Designing a minibinder against a Streptomyces DUF11 domain

An arginine, long and positively charged, stands out on this site in the DUF11 domain-containing protein of Streptomyces vietnamensis. Around it lie β-strands bearing threonines, aliphatic side chains and a histidine, with a proline and a serine in an adjoining loop. All structures and outcomes here are computed, and none has been confirmed by experiment.

Target sequence: MRHRFSRGLPLGGILLAGALTLAPTVGAEAHHGPGNAAAPRLSLTKIADAASVDAGSAIGYTIVVTGQGPGTVIRAALTDPLPPGAGVQWQITPSYGGPGSCALTGPAGGQSLRCSFGNLRKGARAVVHVAGTTTAASCGTYRNTATATAANHPAEQASAETTVCPAQAARTVPDASATRAGHTE

Starting minibinder, 63 residues: MKYSDKDLLKIKEKWAKDNGVDVKDLDMEVYYDKDGNGLAAIFKNDDSKELLGAVILKKYKKR

Computed backbone of the complex, before any changes:
């Protein structure tokens, strides 16, 4: 039978359109006060490499932390407890080469990504990718949530999810001829 | 060895096709580590620069 998948789409955030925005007229920003320099922003985004994969294929997440300005984000850091699963082992790959450093900590089954980025000026980006190997035992949903922090910005979180062994069982529908014999496998 | 611009365009084109988007709407930046492996991060090609995906680039090590 034909089965066609469109790939899953990384639909993280459907933007809620609710209201248009009303500009808060930030009209305040028309002044020369120091206030516009005192509010740095930190952006954290995360996506999965794919919405789903077959068992045995790697899963992975790309995480981007950006200093948005107007000022400098001070001592930016990231913590990401990586989702465990049977047969799943995590690595930072490719190795992290951006500002500061990243490492994995913790034993198998409890690995966490920890990064210290230092100060992020407006426009500075830290990009890190983690990959998890999987096996036939790894079917399940792997939701991964990172938290970015800084000395002068509230914490931010971002999540993404990948399913190993999606419910595309149409390719392996239960054998109709075995229905009477019990099920199996 | 780093991927040529021609190879990177092919990777971006394939990603666009696989994801049902127009390649001109994508911006791709590649981040190489010291061992030559790369991460091609794919952003929306507009002012938002929204992260849309990534492709892992294994580098052939030839000595």
């Amino acid at each position: 039978m034909r089965h066609r998948f469109s790939r899953g789409l990384p639909l993280g955030g459907i933007l809620l359109a609710g209201a248009l925005t009303l500009a808060p007229t930030v009209g305040a920003e028309a002044h020369h006060g120091p206030g516009n320099a005192a509010a740095p922003r930190l952006s954290l985004t995360k996506i999965a490499d794919a919405a789903s994969v077959d068992a045995g294929s790697a899963i992975g997440y790309t995480i981007v932390v950006t200093g948005q300005g107007p000022g400098t984000v001070i001592r930016a850091a990231l913590t990401d407890p990586l989702p465990p699963g049977a047969g799943v082992q995590w690595q930072i790959t490719p190795s992290y080469g951006g500002p500061g450093s990243c490492a994995l900590t913790g034993p198998a089954g409890g690995q966490s990504l920890r990064c210290s980025f230092g100060n992020l000026r407006k426009g500075a980006r830290a990009v890190v990718h983690v990959a998890g190997t999987t096996t036939a035992a790894s079917c399940g949903t792997y939701r991964n949530t990172a938290t970015a922090t800084a000395a002068n910005h509230p914490a931010e979180q971002a999540s993404a999810e990948t399913t190993v062994c999606p419910a595309q069982a149409a390719r392996t529908v239960p054998d109709a001829s075995a229905t009477r014999a019990g099920h199996t496998e | 060895m780093k991927y040529s611009d021609k190879d990177l365009l092919k990777i971006k084109e394939k990603w666009a096709k696989d994801n049902g988007v127009d390649v001109k709407d994508l911006d791709m930046e590649v981040y190489y580590d010291k061992d030559g492996n790369g991460l091609a991060a794919i952003f929306k090609n507009d002012d938002s620069k929204e992260l849309l995906g990534a492709v892992i680039l294994k580098k052939y090590k030839k000595r």

The binder initially meets the target mainly through three strands. The first carries Glu29, Tyr31 and Asp33, the second Asn37, Leu39 and Phe43, and the third Ala54 and Ile56, with Leu51 contributing from a loop. Every mutation is in the binder, and each mutant is built from and compared with the current lead, at first the starting design.

1. What do Glu29→Asp and Tyr31→Ile do in the first strand? The mutant underperforms in silico. Glu29 forms a salt bridge with the target's Arg125 and Tyr31 rests against its Val127, but the mutant has no reliable placement. Aspartate's shorter reach or the missing aromatic ring could be responsible.

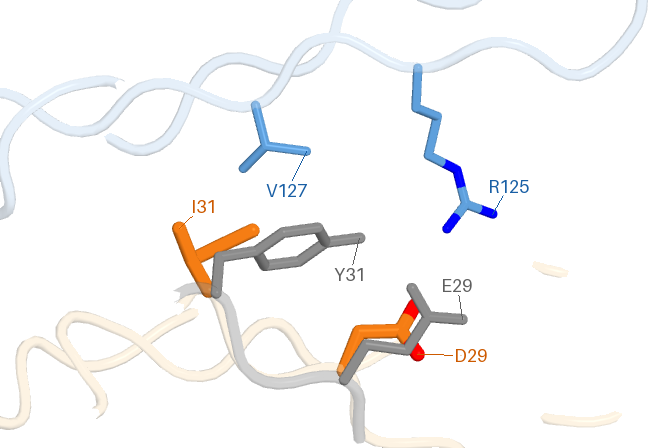
Tyr31→Ile and Glu29→Asp near the target's Arg125 and Val127, overlaid on the earlier pose, with old side chains gray, new ones orange and target residues blue. In every panel, a dashed line is a polar contact in that particular model; the discussion ignores those that don't recur across predictions.

2. How does Ala41→Val with Leu51→Phe fare? Computed binding goes up, and both mutations enter the current lead. Leu51 lies against the target's Ile47, Thr62 and Val64, and phenylalanine covers these and Thr45 too. Val41 just grazes the target's Val127, while a small repositioning brings Ile56 against its Asp49. Fuller coverage of a largely nonpolar patch is a plausible cause, though neither mutation is tested alone.

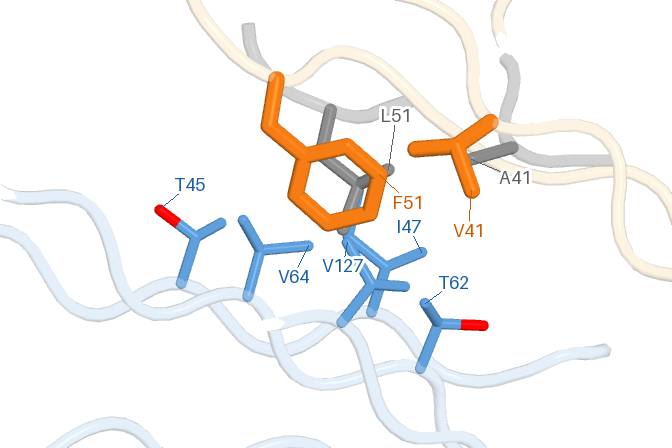
Leu51→Phe and Ala41→Val with the target's Thr45, Ile47, Thr62, Val64 and Val127.

3. What follows from Trp15→Val and Leu39→Pro? The result is a large predicted loss, with no dependable bound arrangement. Trp15, in the helix, has no regular target partner, whereas Leu39 touches the target's Pro94 and His129. Proline lacks the backbone NH used in strand pairing and may disrupt the sheet, but removing tryptophan could also harm the fold.

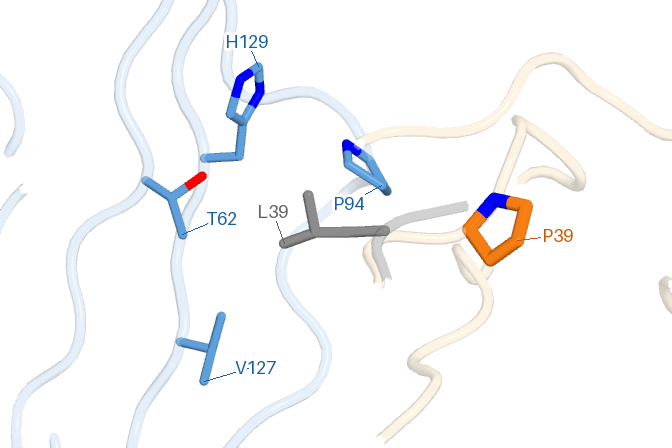
Leu39→Pro overlaid on the earlier pose, near the target's Pro94, Val127 and His129.

4. What is the effect of Asp33→Gln alone? It is computed to be strongly unfavorable. Asp33 nestles against the target's Pro94 and Ser95 and hydrogen-bonds to the serine's backbone, while the mutant cannot be placed with confidence. Glutamine is polar too, so this loop probably needs aspartate's shorter length, its charge, or both.

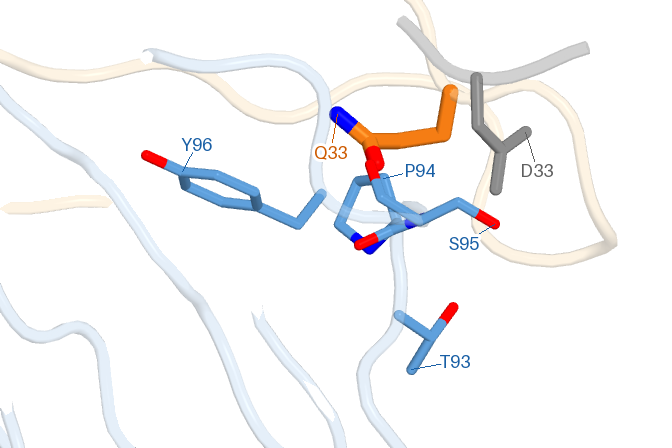
Asp33→Gln overlaid on the earlier pose, beside the target's Pro94 and Ser95.

5. How do Asp33→Ile and Phe43→Trp compare with the current lead? Together they are expected to reduce affinity. Ile33 loses hold of the target's Pro94 and Ser95. Trp43 keeps phenylalanine's contact with the target's Arg125 and adds Val64, while Ile56 leaves its Asp49. Isoleucine's side chain cannot hydrogen-bond, and that loss may outweigh anything the larger ring offers.

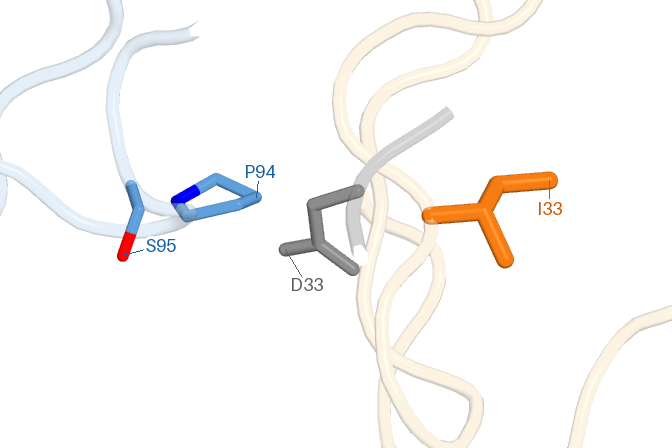
Asp33→Ile beside the target's Pro94 and Ser95.

6. What happens with Leu39→Met and Phe43→Lys? Computed binding goes down. Met39 retains the target's Pro94 but trades His129 for Val127, and Tyr31 moves from that valine to the proline. Lys43 puts a positive charge beside the target's Arg125, where a ring used to lie. Repulsion is a likely contributor, though the rearranged packing may matter too.

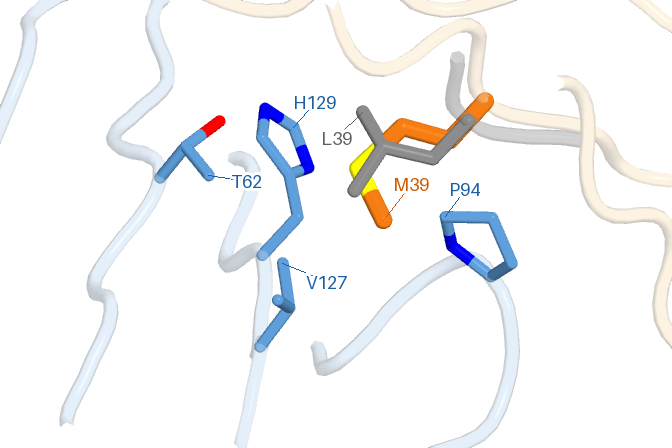
Leu39→Met among the target's Thr62, Pro94, Val127 and His129.

7. Where do Asn37→Leu and Ile56→Trp take the design? This mutant underperforms badly in silico and yields no trustworthy complex. In the current lead, Asn37 touches the target's Pro94, and Ile56 its Asp49 and His129. Tryptophan may be too bulky there, or leucine a poor substitute for the polar asparagine.

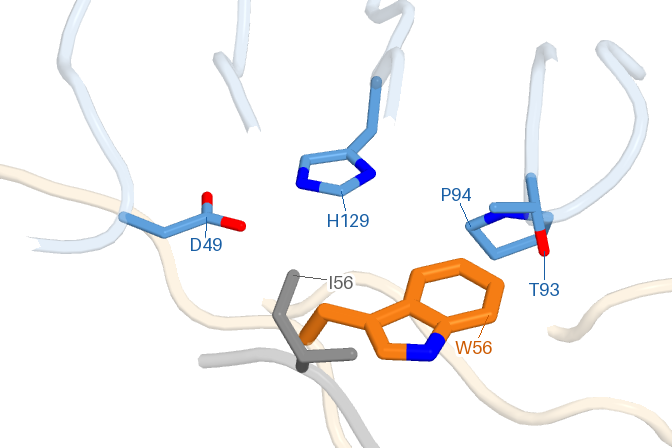
Ile56→Trp overlaid on the earlier pose, near the target's Asp49, Pro94 and His129.

8. What does Ile56→Leu do by itself? Predicted binding is essentially unchanged, and the current lead stays. Leucine keeps the target's His129 and exchanges Asp49 for Pro94. Tyr31 leaves the target's Val127 for Pro94 and a hydrogen bond to the Ser95 backbone. Either medium-sized aliphatic side chain seems to serve at position 56.

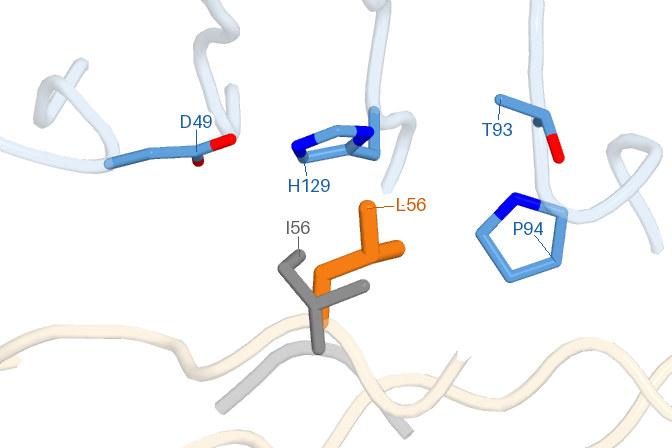
Ile56→Leu with the target's Asp49, Pro94 and His129.

9. And Ile42→Phe, in the second strand? It brings a predicted gain and joins the current lead. Neither side chain consistently touches the target, and Ile56 loses the target's Asp49 as the binder resettles, so the contacts do not explain the result. Better packing within the binder is one possibility.

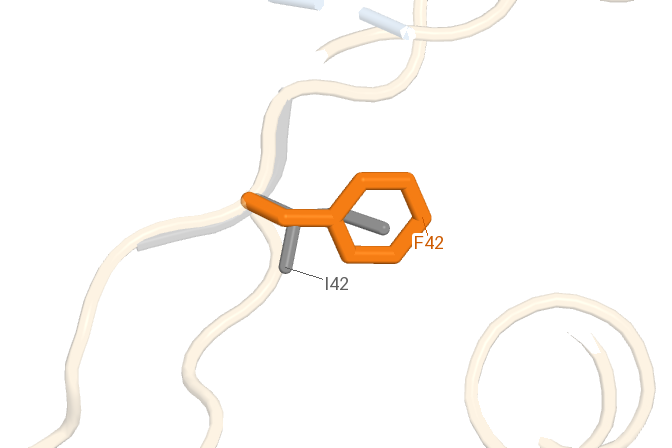
Ile42→Phe, with the old binder overlaid on the new pose and no target residue close enough to draw.

10. How do the loop mutations Asn45→Tyr and Phe51→Val turn out? The pair is expected to reduce affinity sharply. The binder's position 45 stays clear of the target either way. Val51 still reaches the target's Thr45 and Val64 but gives up Ile47 and Thr62, and the binder docks differently. Valine may be too small for this patch, although its effect is not isolated.

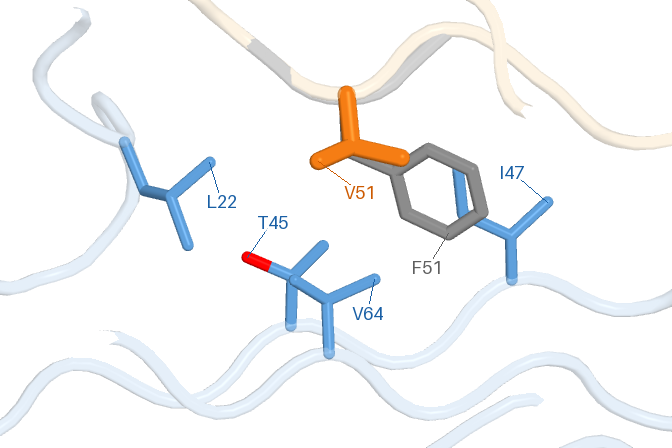
Phe51→Val near the target's Thr45, Ile47 and Val64, with the old binder overlaid on the new pose.

11. What comes of Trp15→Val and Asn19→Ile in the helix? They are computed to be unfavorable. Neither position engages the target steadily before or after, yet the binder adopts another orientation. The contacts offer no explanation, but the helix may help support the binding sheet.

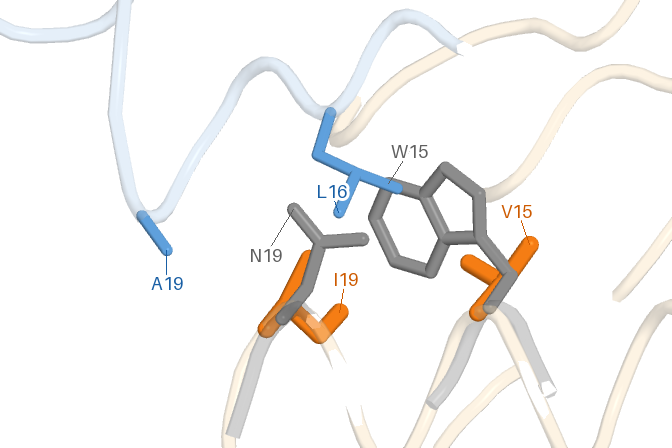
Trp15→Val and Asn19→Ile near the target's Leu16 and Ala19, with the old binder overlaid on the new pose.

12. What results when Lys49→Glu accompanies Ile56→Leu? The mutant outperforms in silico and becomes the current lead, carrying both mutations forward. The binder's Lys49 only brushes the target's Arg125, whereas Glu49 forms a salt bridge with it. Leu56 preserves the contact with the target's His129. Because Ile56→Leu alone was neutral in an earlier background, the charge reversal is the likelier source of the gain.

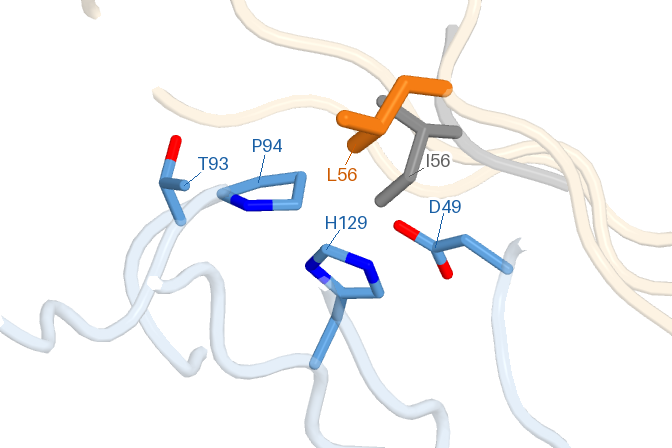
Ile56→Leu near the target's Asp49, Thr93, Pro94 and His129.

13. How does the design respond to Tyr31→Ile and Phe51→Tyr? Computed binding drops steeply, and no credible placement emerges. One mutation removes the ring lying on the target's Val127, and the other adds a hydroxyl to the ring covering its Thr45, Ile47, Thr62 and Val64. Ile31 also appeared in the first mutant, which makes it a suspect without clearing Tyr51.

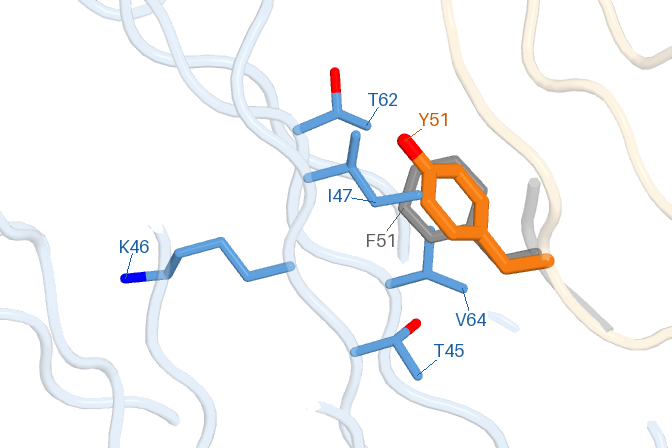
Phe51→Tyr overlaid on the earlier pose, near the target's Thr45, Ile47, Thr62 and Val64.

14. What about Val30→Ile with Asn45→Asp? They are computed to be about neutral and are not kept. The binder moves somewhat, but neither the strand position nor the loop position has a lasting target contact in either design. Modest substitutions here appear to be tolerated.

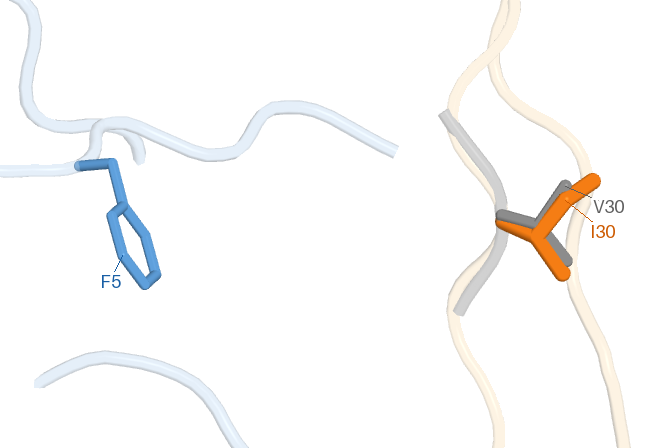
Val30→Ile near the target's Phe5.

15. What does Glu50→Phe do in the loop? It gives a predicted loss. Neither residue holds a regular contact with the target, so the contacts leave this unexplained. Replacing a charged side chain with a hydrophobic ring might disturb the loop that presents Glu49 and Phe51.

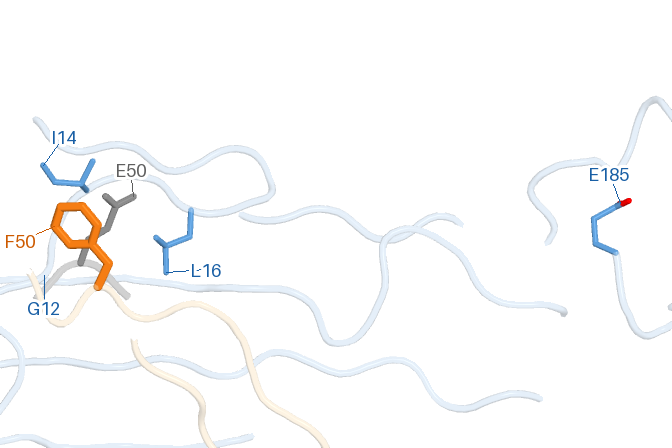
Glu50→Phe with the target's Gly12, Ile14, Leu16 and Glu185.

16. How do Asp33→Met and Lys34→Asn perform? They are computed to be highly unfavorable, leaving the binding mode unresolved. Lys34 has no consistent target partner, but Asp33 in the current lead hydrogen-bonds to both the backbone and side chain of the target's Ser95. Methionine is poorly equipped for that role, in keeping with the other replacements here, though Asn34 could contribute.

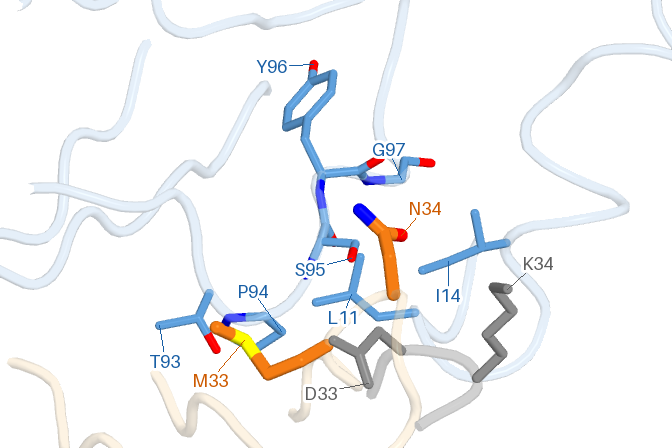
Asp33→Met and Lys34→Asn overlaid on the earlier pose, near the target's Pro94, Ser95 and Tyr96.

17. What is the outcome of Tyr31→Glu with Phe51→Tyr? Predicted binding falls far below that of the current lead. Glu31 abandons the target's Val127 and forms a salt bridge with its Arg2, and Asp33 loses its bond to the Ser95 side chain. Tyr51 keeps phenylalanine's partners. This points toward the loss of Tyr31, although burying a hydroxyl at position 51 may also carry a cost.

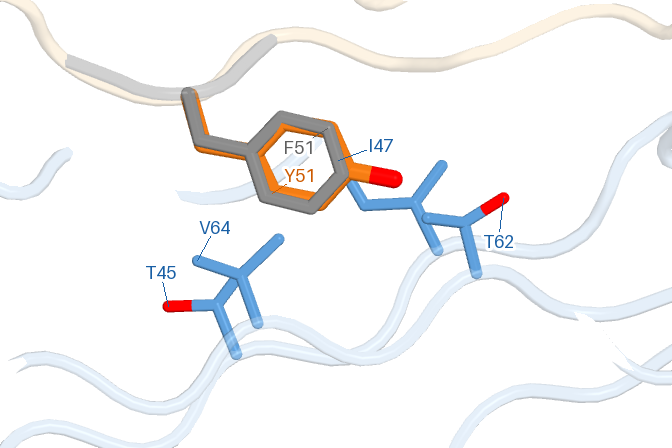
Phe51→Tyr with the target's Thr45, Ile47, Thr62 and Val64, the old binder overlaid on the new pose.

The best design overall is mutant 12, which carries Ala41→Val, Ile42→Phe, Lys49→Glu, Leu51→Phe and Ile56→Leu. It far outperforms the start in silico, and its interface is predicted with confidence.

Final sequence: MKYSDKDLLKIKEKWAKDNGVDVKDLDMEVYYDKDGNGLAVFFKNDDSEEFLGAVLLKKYKKR

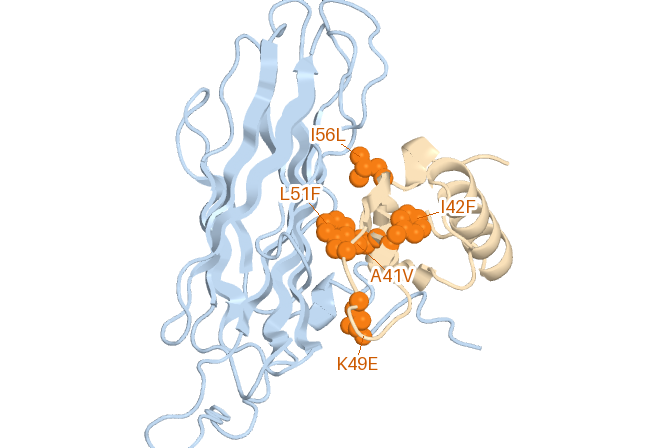
The final complex, with the target pale blue, the binder pale orange and side chains that differ from the start as orange spheres.

The predictions favor a binder that surrounds the target's Arg125 with the acidic Glu29 and Glu49 and the ring of Phe43. They favor Phe51 across the target's Thr45, Ile47, Thr62 and Val64, and Tyr31 against its Val127. At the target's Pro94 and Ser95, the short, hydrogen-bonding Asp33 has the most direct support, with Asn37 alongside. Medium-sized aliphatic residues suit the target's His129, namely Leu39 and either leucine or isoleucine at 56. Ala54 on the target's Thr62, and Leu8 and Met28 on its Phe5, complete the modelled interface but remain untested. Away from the target, phenylalanine is preferred to isoleucine at 42.

The predictions argue most directly against replacing Asp33 or putting phenylalanine at 50. With less certainty, since these mutations came in pairs, they also discourage a positive charge near the target's Arg125, losing Tyr31 or Trp15, valine or tyrosine at 51, proline at 39 and tryptophan at 56.